An exposed phenylalanine sits on a helix of the target, an HTH cro/C1-type domain-containing protein from Slackia. In the starting antibody Fv, both the heavy chain (HC) and the light chain (LC) gather around its ring.

Target: MGMKSWMQQAREAAGLTTIECAKALLLSEKEYLIRENNPGMLTIDELVALSFELNDESRRIIVEGVRSAIL

Starting Fv: VH: EVQLVQSGAEVKKPGASVKVSCKASGFNASIPLVHWVRQRPGQGLEWIGWIASLANSTMFDPKFQGKARITVDASISTAYLELSRLRSDDTAVYYCSRLGLYYWGQGTLVTVSS VL: AVVMTQTPLSLPVTLGQPASISCKSSQSVVEFLGYILLNWFQQRPGQSPKRLIYLISNRESGVPDRFSGSGSGTDFTLKISRVEAEDLGVYYCWQFDDFTITFGQGTKLEIK

Co-folded model of the target and the binder:
């Protein structure tokens, strides 16, 4: 069942692989995918670290995703 | 558990260049984003710049633009700061740092004197 | 170009008494990813800086609750409710804005 999370959408908009994002966060790819599929698990430090590797469209997607989350 | 190990102290003459290294180690020893910060003797912190190696981009404080260069060799998980045209007021401890300035290297003293 | 101005630059205290450090930004601190990335470092003598407070008011793990951060807009404050000897050192505010980092000048907390 393949609804894309907002983190997956942001990553893909920047043309980054899951392995690249995992490396940016100092995570294994498995650990990264858990977070990508449940992006409420990402910390602010992790989101900021990824943002350096992303583009404007990706960052806009993240802002919208964060704002829409029930925290 | 993530460790940043920097190269040893350097003594340079004015006009020379220096290249400081910062090697990441630990479980995931990649080095996709590194900040460089310096601290001159008895003074505060100065942000120099960063490299985002996946995006292949850098940014520098205007004071260091054209003076500093930041690179990464991903094959050995190492970031470098190169400073050119050194002056005595470049004498400082130089730090590398990751993840929102949470992880820090031990610092590298660069002394510039005639 | 954002400038972060700390006051005071030197703060002599008596142990057990409160301390308050001001950090003013020359421009309102802009959101990054919907967050105000305003932080405080503590640097003890001879040590690398350590992040103490992030997101204005969140204490890092292991930071005693006598430390608190507050503020909005251009004005931010770090408070220590009862200064202990281990708190002596230099405190820096800093912000992340438009992919740049700006530090305040530092405030040296020292014994009267």
């Amino acid at each position: 069942m393949g609804m894309k999370s907002w983190m997956q959408q942001a990553r893909e908009a920047a043309g980054l692989t899951t392995i690249e994002c995992a490396k940016a966060l100092l995570l294994s790819e498995k650990e990264y995918l858990i977070r990508e599929n449940n992006p409420g698990m990402l910390t602010i430090d992790e989101l900021v670290a990824l943002s350096f590797e992303l583009n404007d469209e990706s960052r806009r997607i993240i802002v919208e995703g964060v704002r829409s989350a029930i925290l | 558990e993530v460790q940043l190990v920097q190269s040893g102290a350097e003594v340079k003459k004015p006009g020379a260049s220096v290249k400081v290294s910062c090697k990441a180690s630990g479980f995931n020893a990649s080095i996709p984003l590194v900040h460089w910060v310096r601290q001159r003797p008895g003074q505060g912190l100065e942000w120099i710049g960063w490299i985002a190696s996946l995006a292949n981009s850098t940014m520098f404080d205007p004071k260091f633009q054209g003076k500093a260069r930041i690179t990464v060799d991903a094959s050995i998980s190492t970031a470098y700061l190169e400073l050119s045209r050194l002056r005595s007021d470049d004498t400082a401890v130089y730090y590398c740092s990751r993840l929102g300035l949470y992880y820090w290297g031990q610092g590298t003293l660069v002394t510039v004197s005639s | 170009a954002v400038v972060m101005t700390q006051t005071p630059l030197s703060l002599p205290v008596t142990l057990g008494q409160p301390a308050s450090i001001s950090c003013k930004s020359s421009q309102s601190v802009v959101e990054f990813l919907g967050y105000i990335l305003l932080n405080w470092f503590q640097q003890r003598p001879g040590q690398s800086p350590k992040r103490l407070i992030y997101l204005i008011s969140n204490r890092e793990s292991g930071v005693p609750d006598r430390f608190s951060g507050s503020g909005s807009g251009t004005d931010f404050t770090l408070k220590i409710s009862r200064v202990e000897a281990e708190d002596l050192g230099v405190y820096y505010c800093w912000q992340f804005d438009d992919f740049t980092i700006t530090f305040g000048q530092g405030t040296k907390l020292e014994i009267k």

All structures and binding changes here are computed, and none is confirmed by measurement. Numbering runs sequentially along each chain. Antibody residues are marked HC or LC, and unmarked residues are the target's. Each design is built on, and compared with, the best so far, called the template.

## Design 1: HC 99 and LC 99

HC Leu99Arg replaces a CDR-H3 leucine resting on Leu26, and LC Phe99Leu replaces a CDR-L3 ring against Ser51, Phe52 and Arg59. Predicted binding falls far below the template's, with no reliable pose. Either the added charge or the lost ring could be responsible.

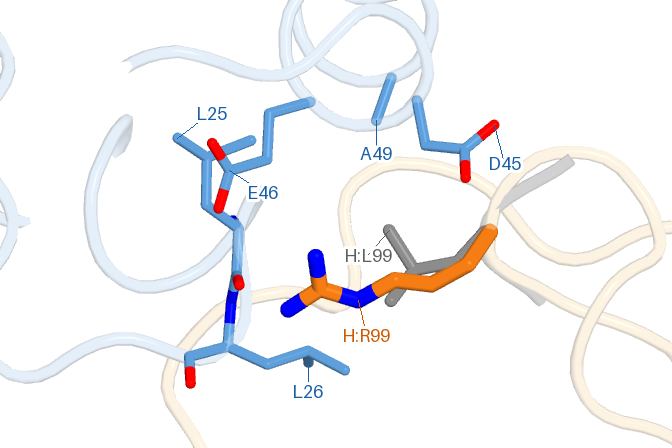
HC Leu99Arg overlaid on the template's pose near Leu26 and Asp45, with the old side chain gray, the new one orange and target residues blue. Throughout, dashed lines are the polar contacts of just the one model drawn; the text goes by what most predictions agree on, which may be fewer bonds.

## Design 2: HC 100

HC Gly100Leu adds a side chain where CDR-H3 has no steady contact. According to the prediction, the variant binds about as well as the template, which stays. The leucine reaches Val48 while LC Leu33 loses Ser51, so gain and loss may cancel.

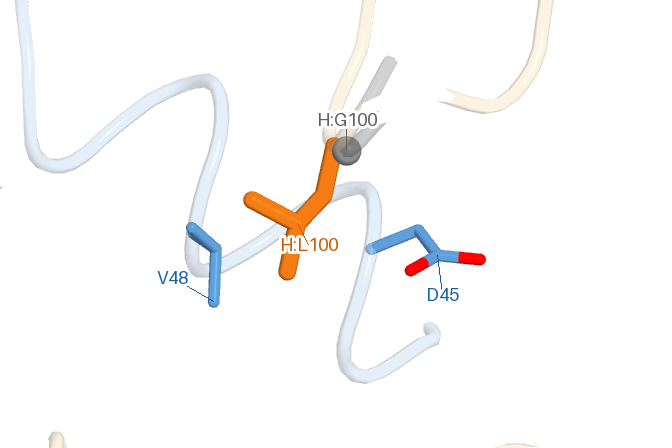
HC Gly100Leu beside Asp45 and Val48.

## Design 3: HC 33 and LC 35

HC Leu33Lys alters a CDR-H1 contact with Ala49 and Phe52, while LC Tyr35Val shortens a CDR-L1 residue lying on Ile44 and Val66. The predicted effect is a large reduction in binding, and the model finds no dependable pose. Both patches are nonpolar, so a charge on one or a gap over the other could be costly.

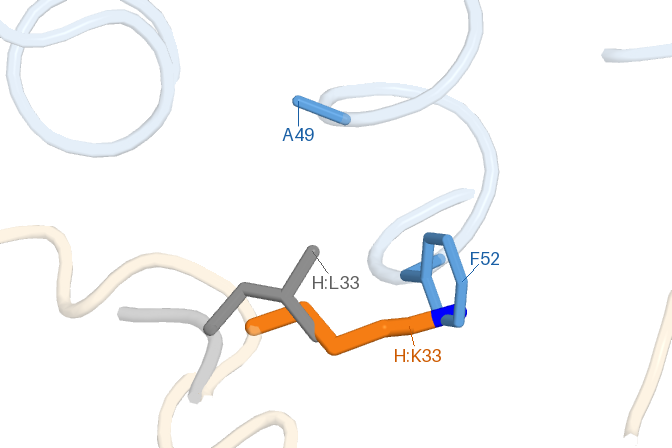
HC Leu33Lys overlaid on the template's pose beside Ala49 and Phe52.

## Design 4: HC 58 and HC 99

HC Thr58Glu changes a CDR-H2 residue with no steady contact, and HC Leu99Phe enlarges the side chain on Leu26. The prediction places this pair above the template, and it becomes the new template.

The ring spans Leu25, Leu26, Asp45, Glu46 and Ala49, though HC Leu33 gives up Ala49 and LC Leu33 gives up Ser51. HC Glu58 still makes no steady contact. Fuller packing between the target's loop and helix is a plausible explanation, but neither replacement is tested alone.

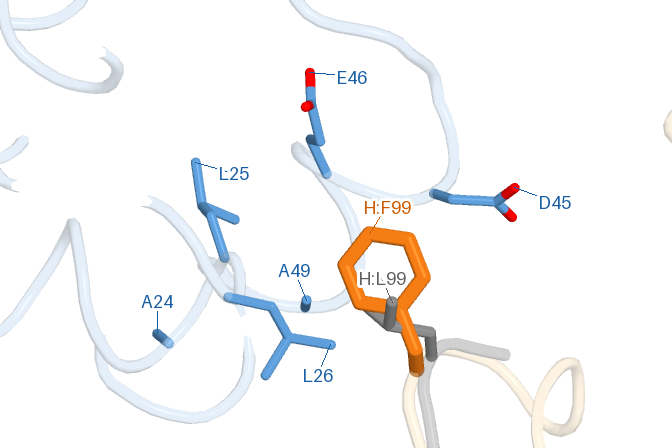
HC Leu99Phe among Leu25, Leu26, Asp45, Glu46 and Ala49.

## Design 5: LC 37

LC Leu37Tyr swaps a CDR-L1 leucine on Ile44 for a phenol ring. The variant is predicted to bind far worse than the template and has no trustworthy pose. Other LC side chains already surround Ile44, probably leaving little room for a ring and its hydroxyl.

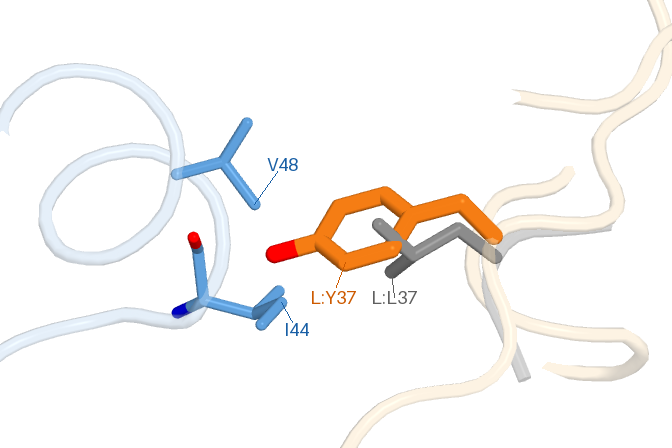
LC Leu37Tyr overlaid on the template's pose beside Ile44 and Val48.

## Design 6: HC 33

HC Leu33Trp enlarges a residue that now touches only Phe52. The computed effect on binding is a reduction. The indole covers Val48, Ala49 and Phe52, but HC His35 leaves Phe52, HC Asn28 loses its hydrogen bond to the Leu26 backbone, and LC Glu31 loses its salt bridge with Arg67. The added bulk seems to unseat other contacts.

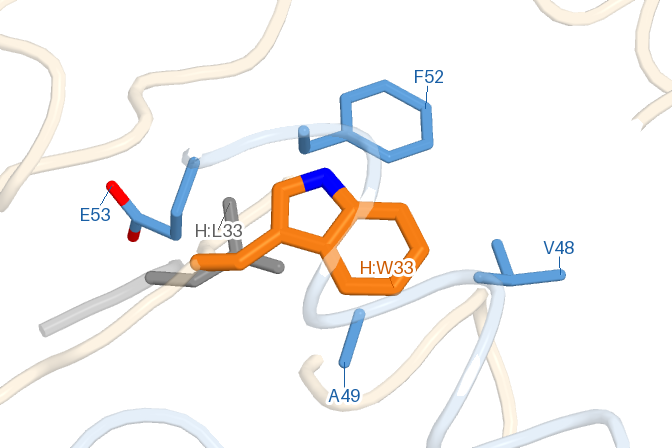
HC Leu33Trp against Val48, Ala49 and Phe52.

## Design 7: LC 35

LC Tyr35Met puts a flexible chain in place of the ring on Ile44 and Val66. Modelling places it far below the template, without a credible pose. Since this replacement stands alone, it suggests that hydrophobicity is insufficient here and that tyrosine's broad, rigid shape matters.

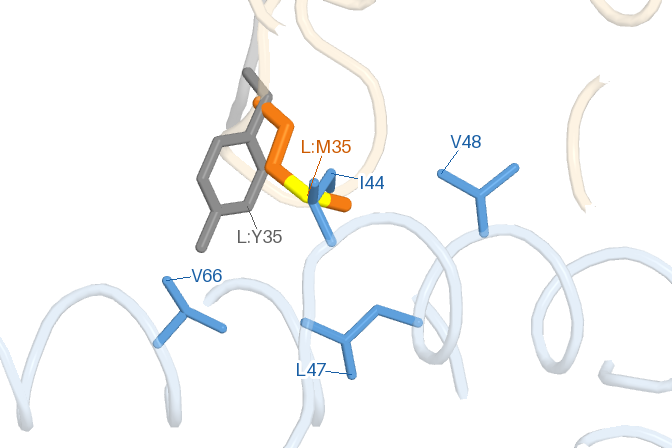
LC Tyr35Met overlaid on the template's pose near Ile44 and Val66.

## Design 8: HC 99, HC 103 and LC 99

HC Phe99Leu removes the ring between Leu26 and Ala49, HC Tyr103Met changes a CDR-H3 neighbor of Leu26, and LC Phe99Val shrinks the contact with Ser51, Phe52 and Arg59. According to the prediction, this variant binds worse than the template.

HC Met103 keeps Leu26, but HC Leu99 only grazes Leu26, Asp45 and Ala49, and LC Val99 holds nothing steadily. HC Leu33 regains Ala49, while HC Asn28 loses Leu26. Thinner packing is the likely cause, though the replacements cannot be separated.

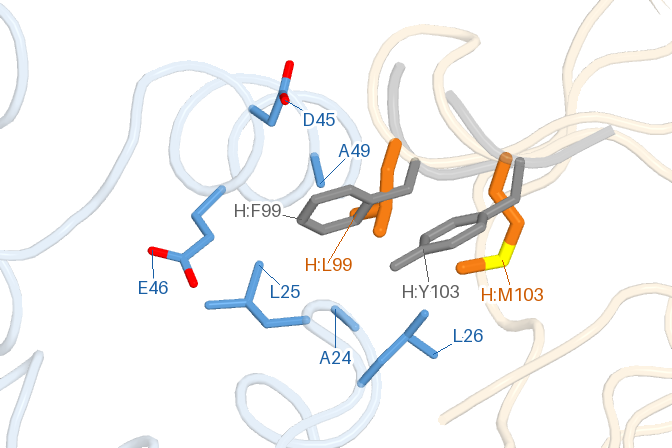
HC Phe99Leu and HC Tyr103Met near Leu26, Asp45 and Ala49.

## Design 9: HC 99 and LC 33

HC Phe99Lys puts a charge in place of the same ring, and LC Leu33Trp enlarges a CDR-L1 residue nestled among Leu47, Val48, Arg59 and Ile62. Predicted binding drops sharply, and no reliable pose emerges. The lysine may be too buried despite the nearby Asp45 and Glu46, or the tryptophan too large.

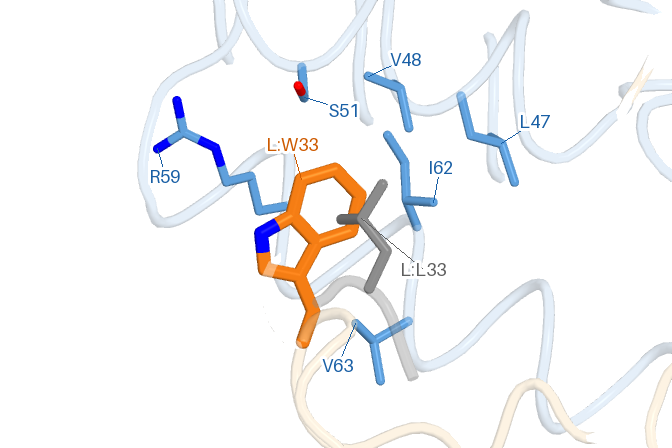
LC Leu33Trp overlaid near Leu47, Val48, Arg59 and Ile62.

## Design 10: HC 28, HC 32 and HC 102

In CDR-H1, HC Asn28Gln lengthens a residue that touches Leu26 and hydrogen-bonds to its backbone, and HC Pro32Leu changes the contact with Ala24. In CDR-H3, HC Tyr102Leu replaces a ring with no steady partner. The model ranks the trio above the template, so all three carry forward.

HC Gln28 trades the hydrogen bond for packing on Leu26 and Leu27, HC Leu32 covers Lys23 and Ala24, and HC Leu102 brushes Asp45. HC Ser53 gains a backbone hydrogen bond to Glu53. Wider coverage may explain the gain, but no single replacement can be credited.

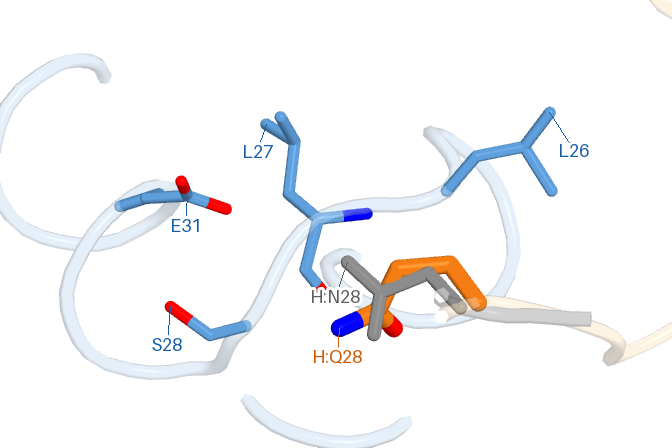
HC Asn28Gln beside Leu26 and Leu27.

## Design 11: HC 53, LC 32 and LC 35

HC Ser53Asp changes the CDR-H2 residue just bonded to Glu53. In CDR-L1, LC Phe32Tyr adds a hydroxyl to the ring on Val48 and Ser51, and LC Tyr35Asn removes the ring on Ile44 and Val66. The variant is predicted to bind far worse than the template, with no settled pose. Repulsion from Glu53 and polar groups on nonpolar surface are both plausible causes.

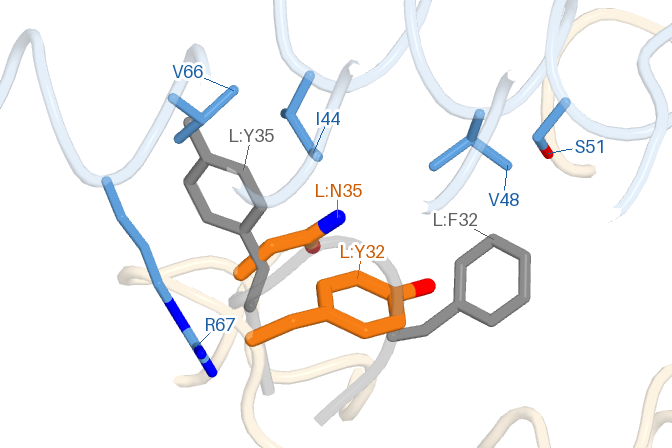
LC Phe32Tyr and LC Tyr35Asn overlaid on the template's pose near Ile44, Val48, Ser51 and Val66.

## Design 12: HC 50 and LC 99

HC Trp50Asp, in CDR-H2, and LC Phe99Leu each remove an aromatic partner of Phe52. The expected effect is a large loss of binding, and the pose is uncertain. Stripping both rings while adding a carboxylate probably leaves Phe52 poorly enclosed.

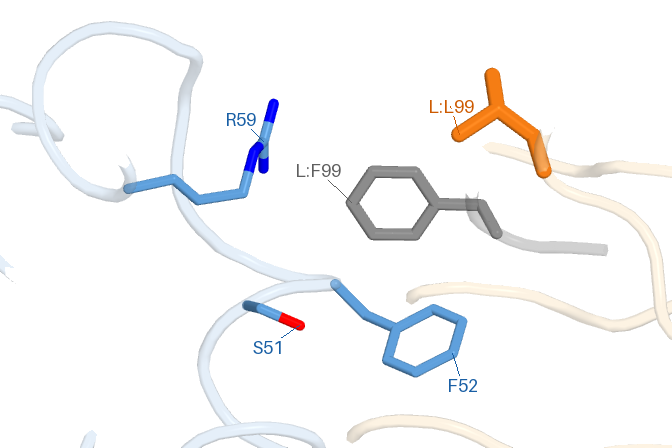
LC Phe99Leu overlaid on the template's pose beside Ser51, Phe52 and Arg59.

## Design 13: LC 31

LC Glu31Ala trims a CDR-L1 glutamate that by now only brushes Arg67. The prediction puts it level with the template, which is retained. The alanine makes no steady contact, and LC Leu33 slips off Val48. This marginal charge pairing apparently contributes little.

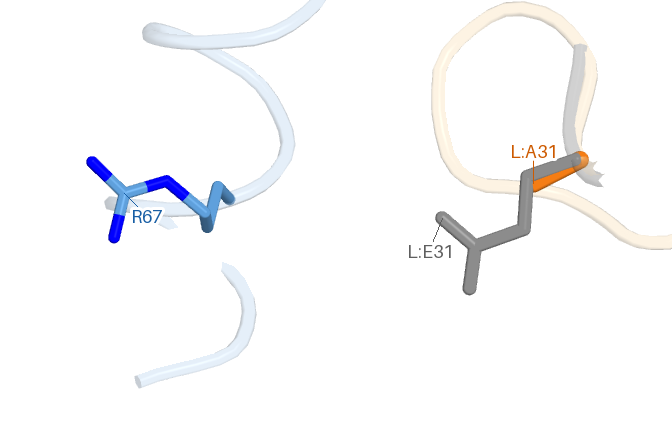
LC Glu31Ala near Arg67.

## Design 14: LC 31 and LC 32

LC Glu31Asp shortens that glutamate, and LC Phe32Tyr again modifies the ring on Val48 and Ser51. According to the model, the pair binds far worse than the template and lacks a dependable pose. Because alanine is tolerated at LC 31, suspicion falls on the hydroxyl, which may be hard to bury, although aspartate is untested alone.

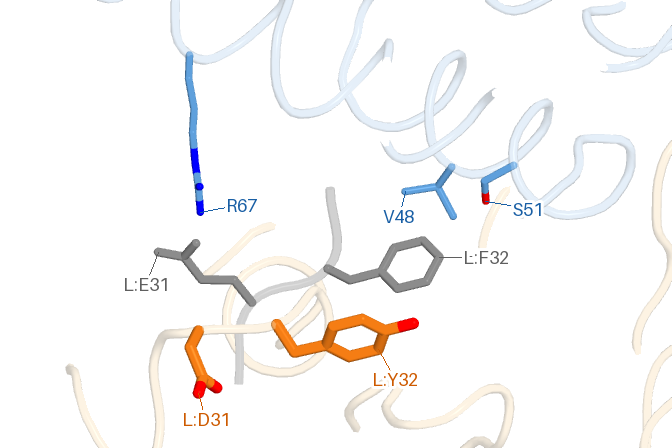
LC Glu31Asp and LC Phe32Tyr overlaid on the template's pose near Val48, Ser51 and Arg67.

## Design 15: HC 54

HC Leu54Arg changes a CDR-H2 leucine that lies against Glu20 and Glu53 and bonds to Glu53 through its backbone. The predicted effect is a large reduction in binding.

The arginine pairs with neither glutamate, instead hydrogen-bonding to the Lys23 backbone and touching Ala24. HC Ser53 loses its bond to Glu53, and HC Arg98 and HC Phe99 leave Leu26. The leucine's fit seems to matter more than charge complementarity.

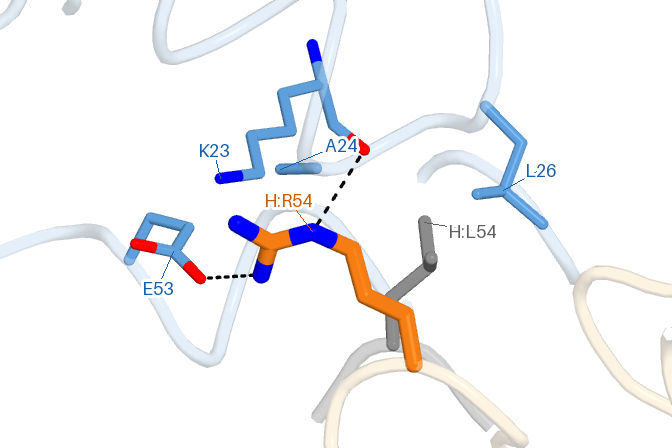
HC Leu54Arg near Lys23, Ala24 and Glu53, with the template overlaid on the new pose.

## Design 16: HC 100

HC Gly100Leu returns on the current template, where the glycine still has no steady contact. The prediction places it above the template, and it is kept.

The leucine again meets Val48. HC Leu33 regains Ala49 and HC Leu102 settles on Asp45, while LC Leu55 leaves Ile44 and LC Phe96 leaves Val48. The contrast with Design 2 suggests that the benefit depends on the intervening replacements, perhaps the neighboring HC Phe99 and HC Leu102.

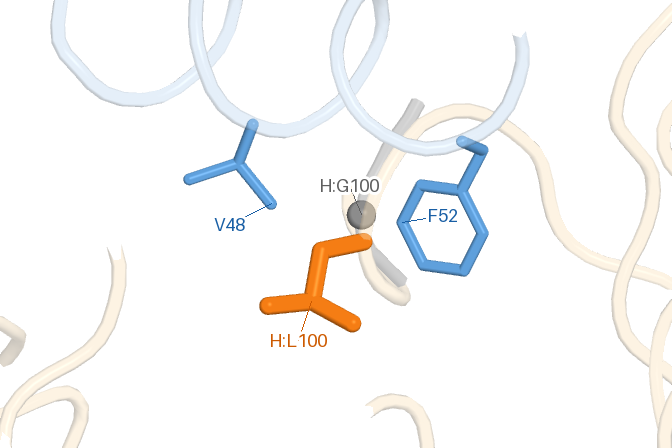
HC Gly100Leu beside Val48 and Phe52.

## What the target wants

Design 16 is the best overall, with a confidently modelled interface and predicted binding far better than the start. It carries HC Asn28Gln, Pro32Leu, Thr58Glu, Leu99Phe, Gly100Leu and Tyr102Leu, and an unchanged LC.

Final Fv: VH: EVQLVQSGAEVKKPGASVKVSCKASGFQASILLVHWVRQRPGQGLEWIGWIASLANSEMFDPKFQGKARITVDASISTAYLELSRLRSDDTAVYYCSRFLLLYWGQGTLVTVSS VL: AVVMTQTPLSLPVTLGQPASISCKSSQSVVEFLGYILLNWFQQRPGQSPKRLIYLISNRESGVPDRFSGSGSGTDFTLKISRVEAEDLGVYYCWQFDDFTITFGQGTKLEIK

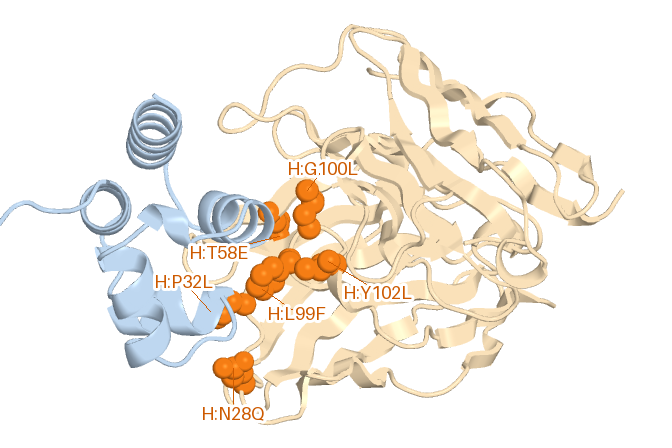
The final complex, with the target pale blue, the binder pale orange and side chains that differ from the start as orange spheres.

The predictions favor close, largely nonpolar packing. Phe52 is best enclosed by HC Trp50, HC His35, LC Phe96 and LC Phe99, with a modest leucine at HC 33. The surface around Ile44, Val48 and Val66 suits tyrosine at LC 35, phenylalanine at LC 32 and leucines at LC 33, LC 37 and, in the right context, HC 100. Toward Leu26, the favored combination has a ring at HC 99, glutamine at HC 28 and leucine at HC 32.

Among polar contacts, the best model keeps the CDR-H2 backbone bonds to Glu53, with leucine at HC 54, and the salt bridge from LC Arg51 to Asp45. The pairing with Arg67 appears dispensable. The predictions argue against shrinking the aromatic contacts, crowding HC 33 or LC 37, and placing charges in packed positions, even beside acidic target residues.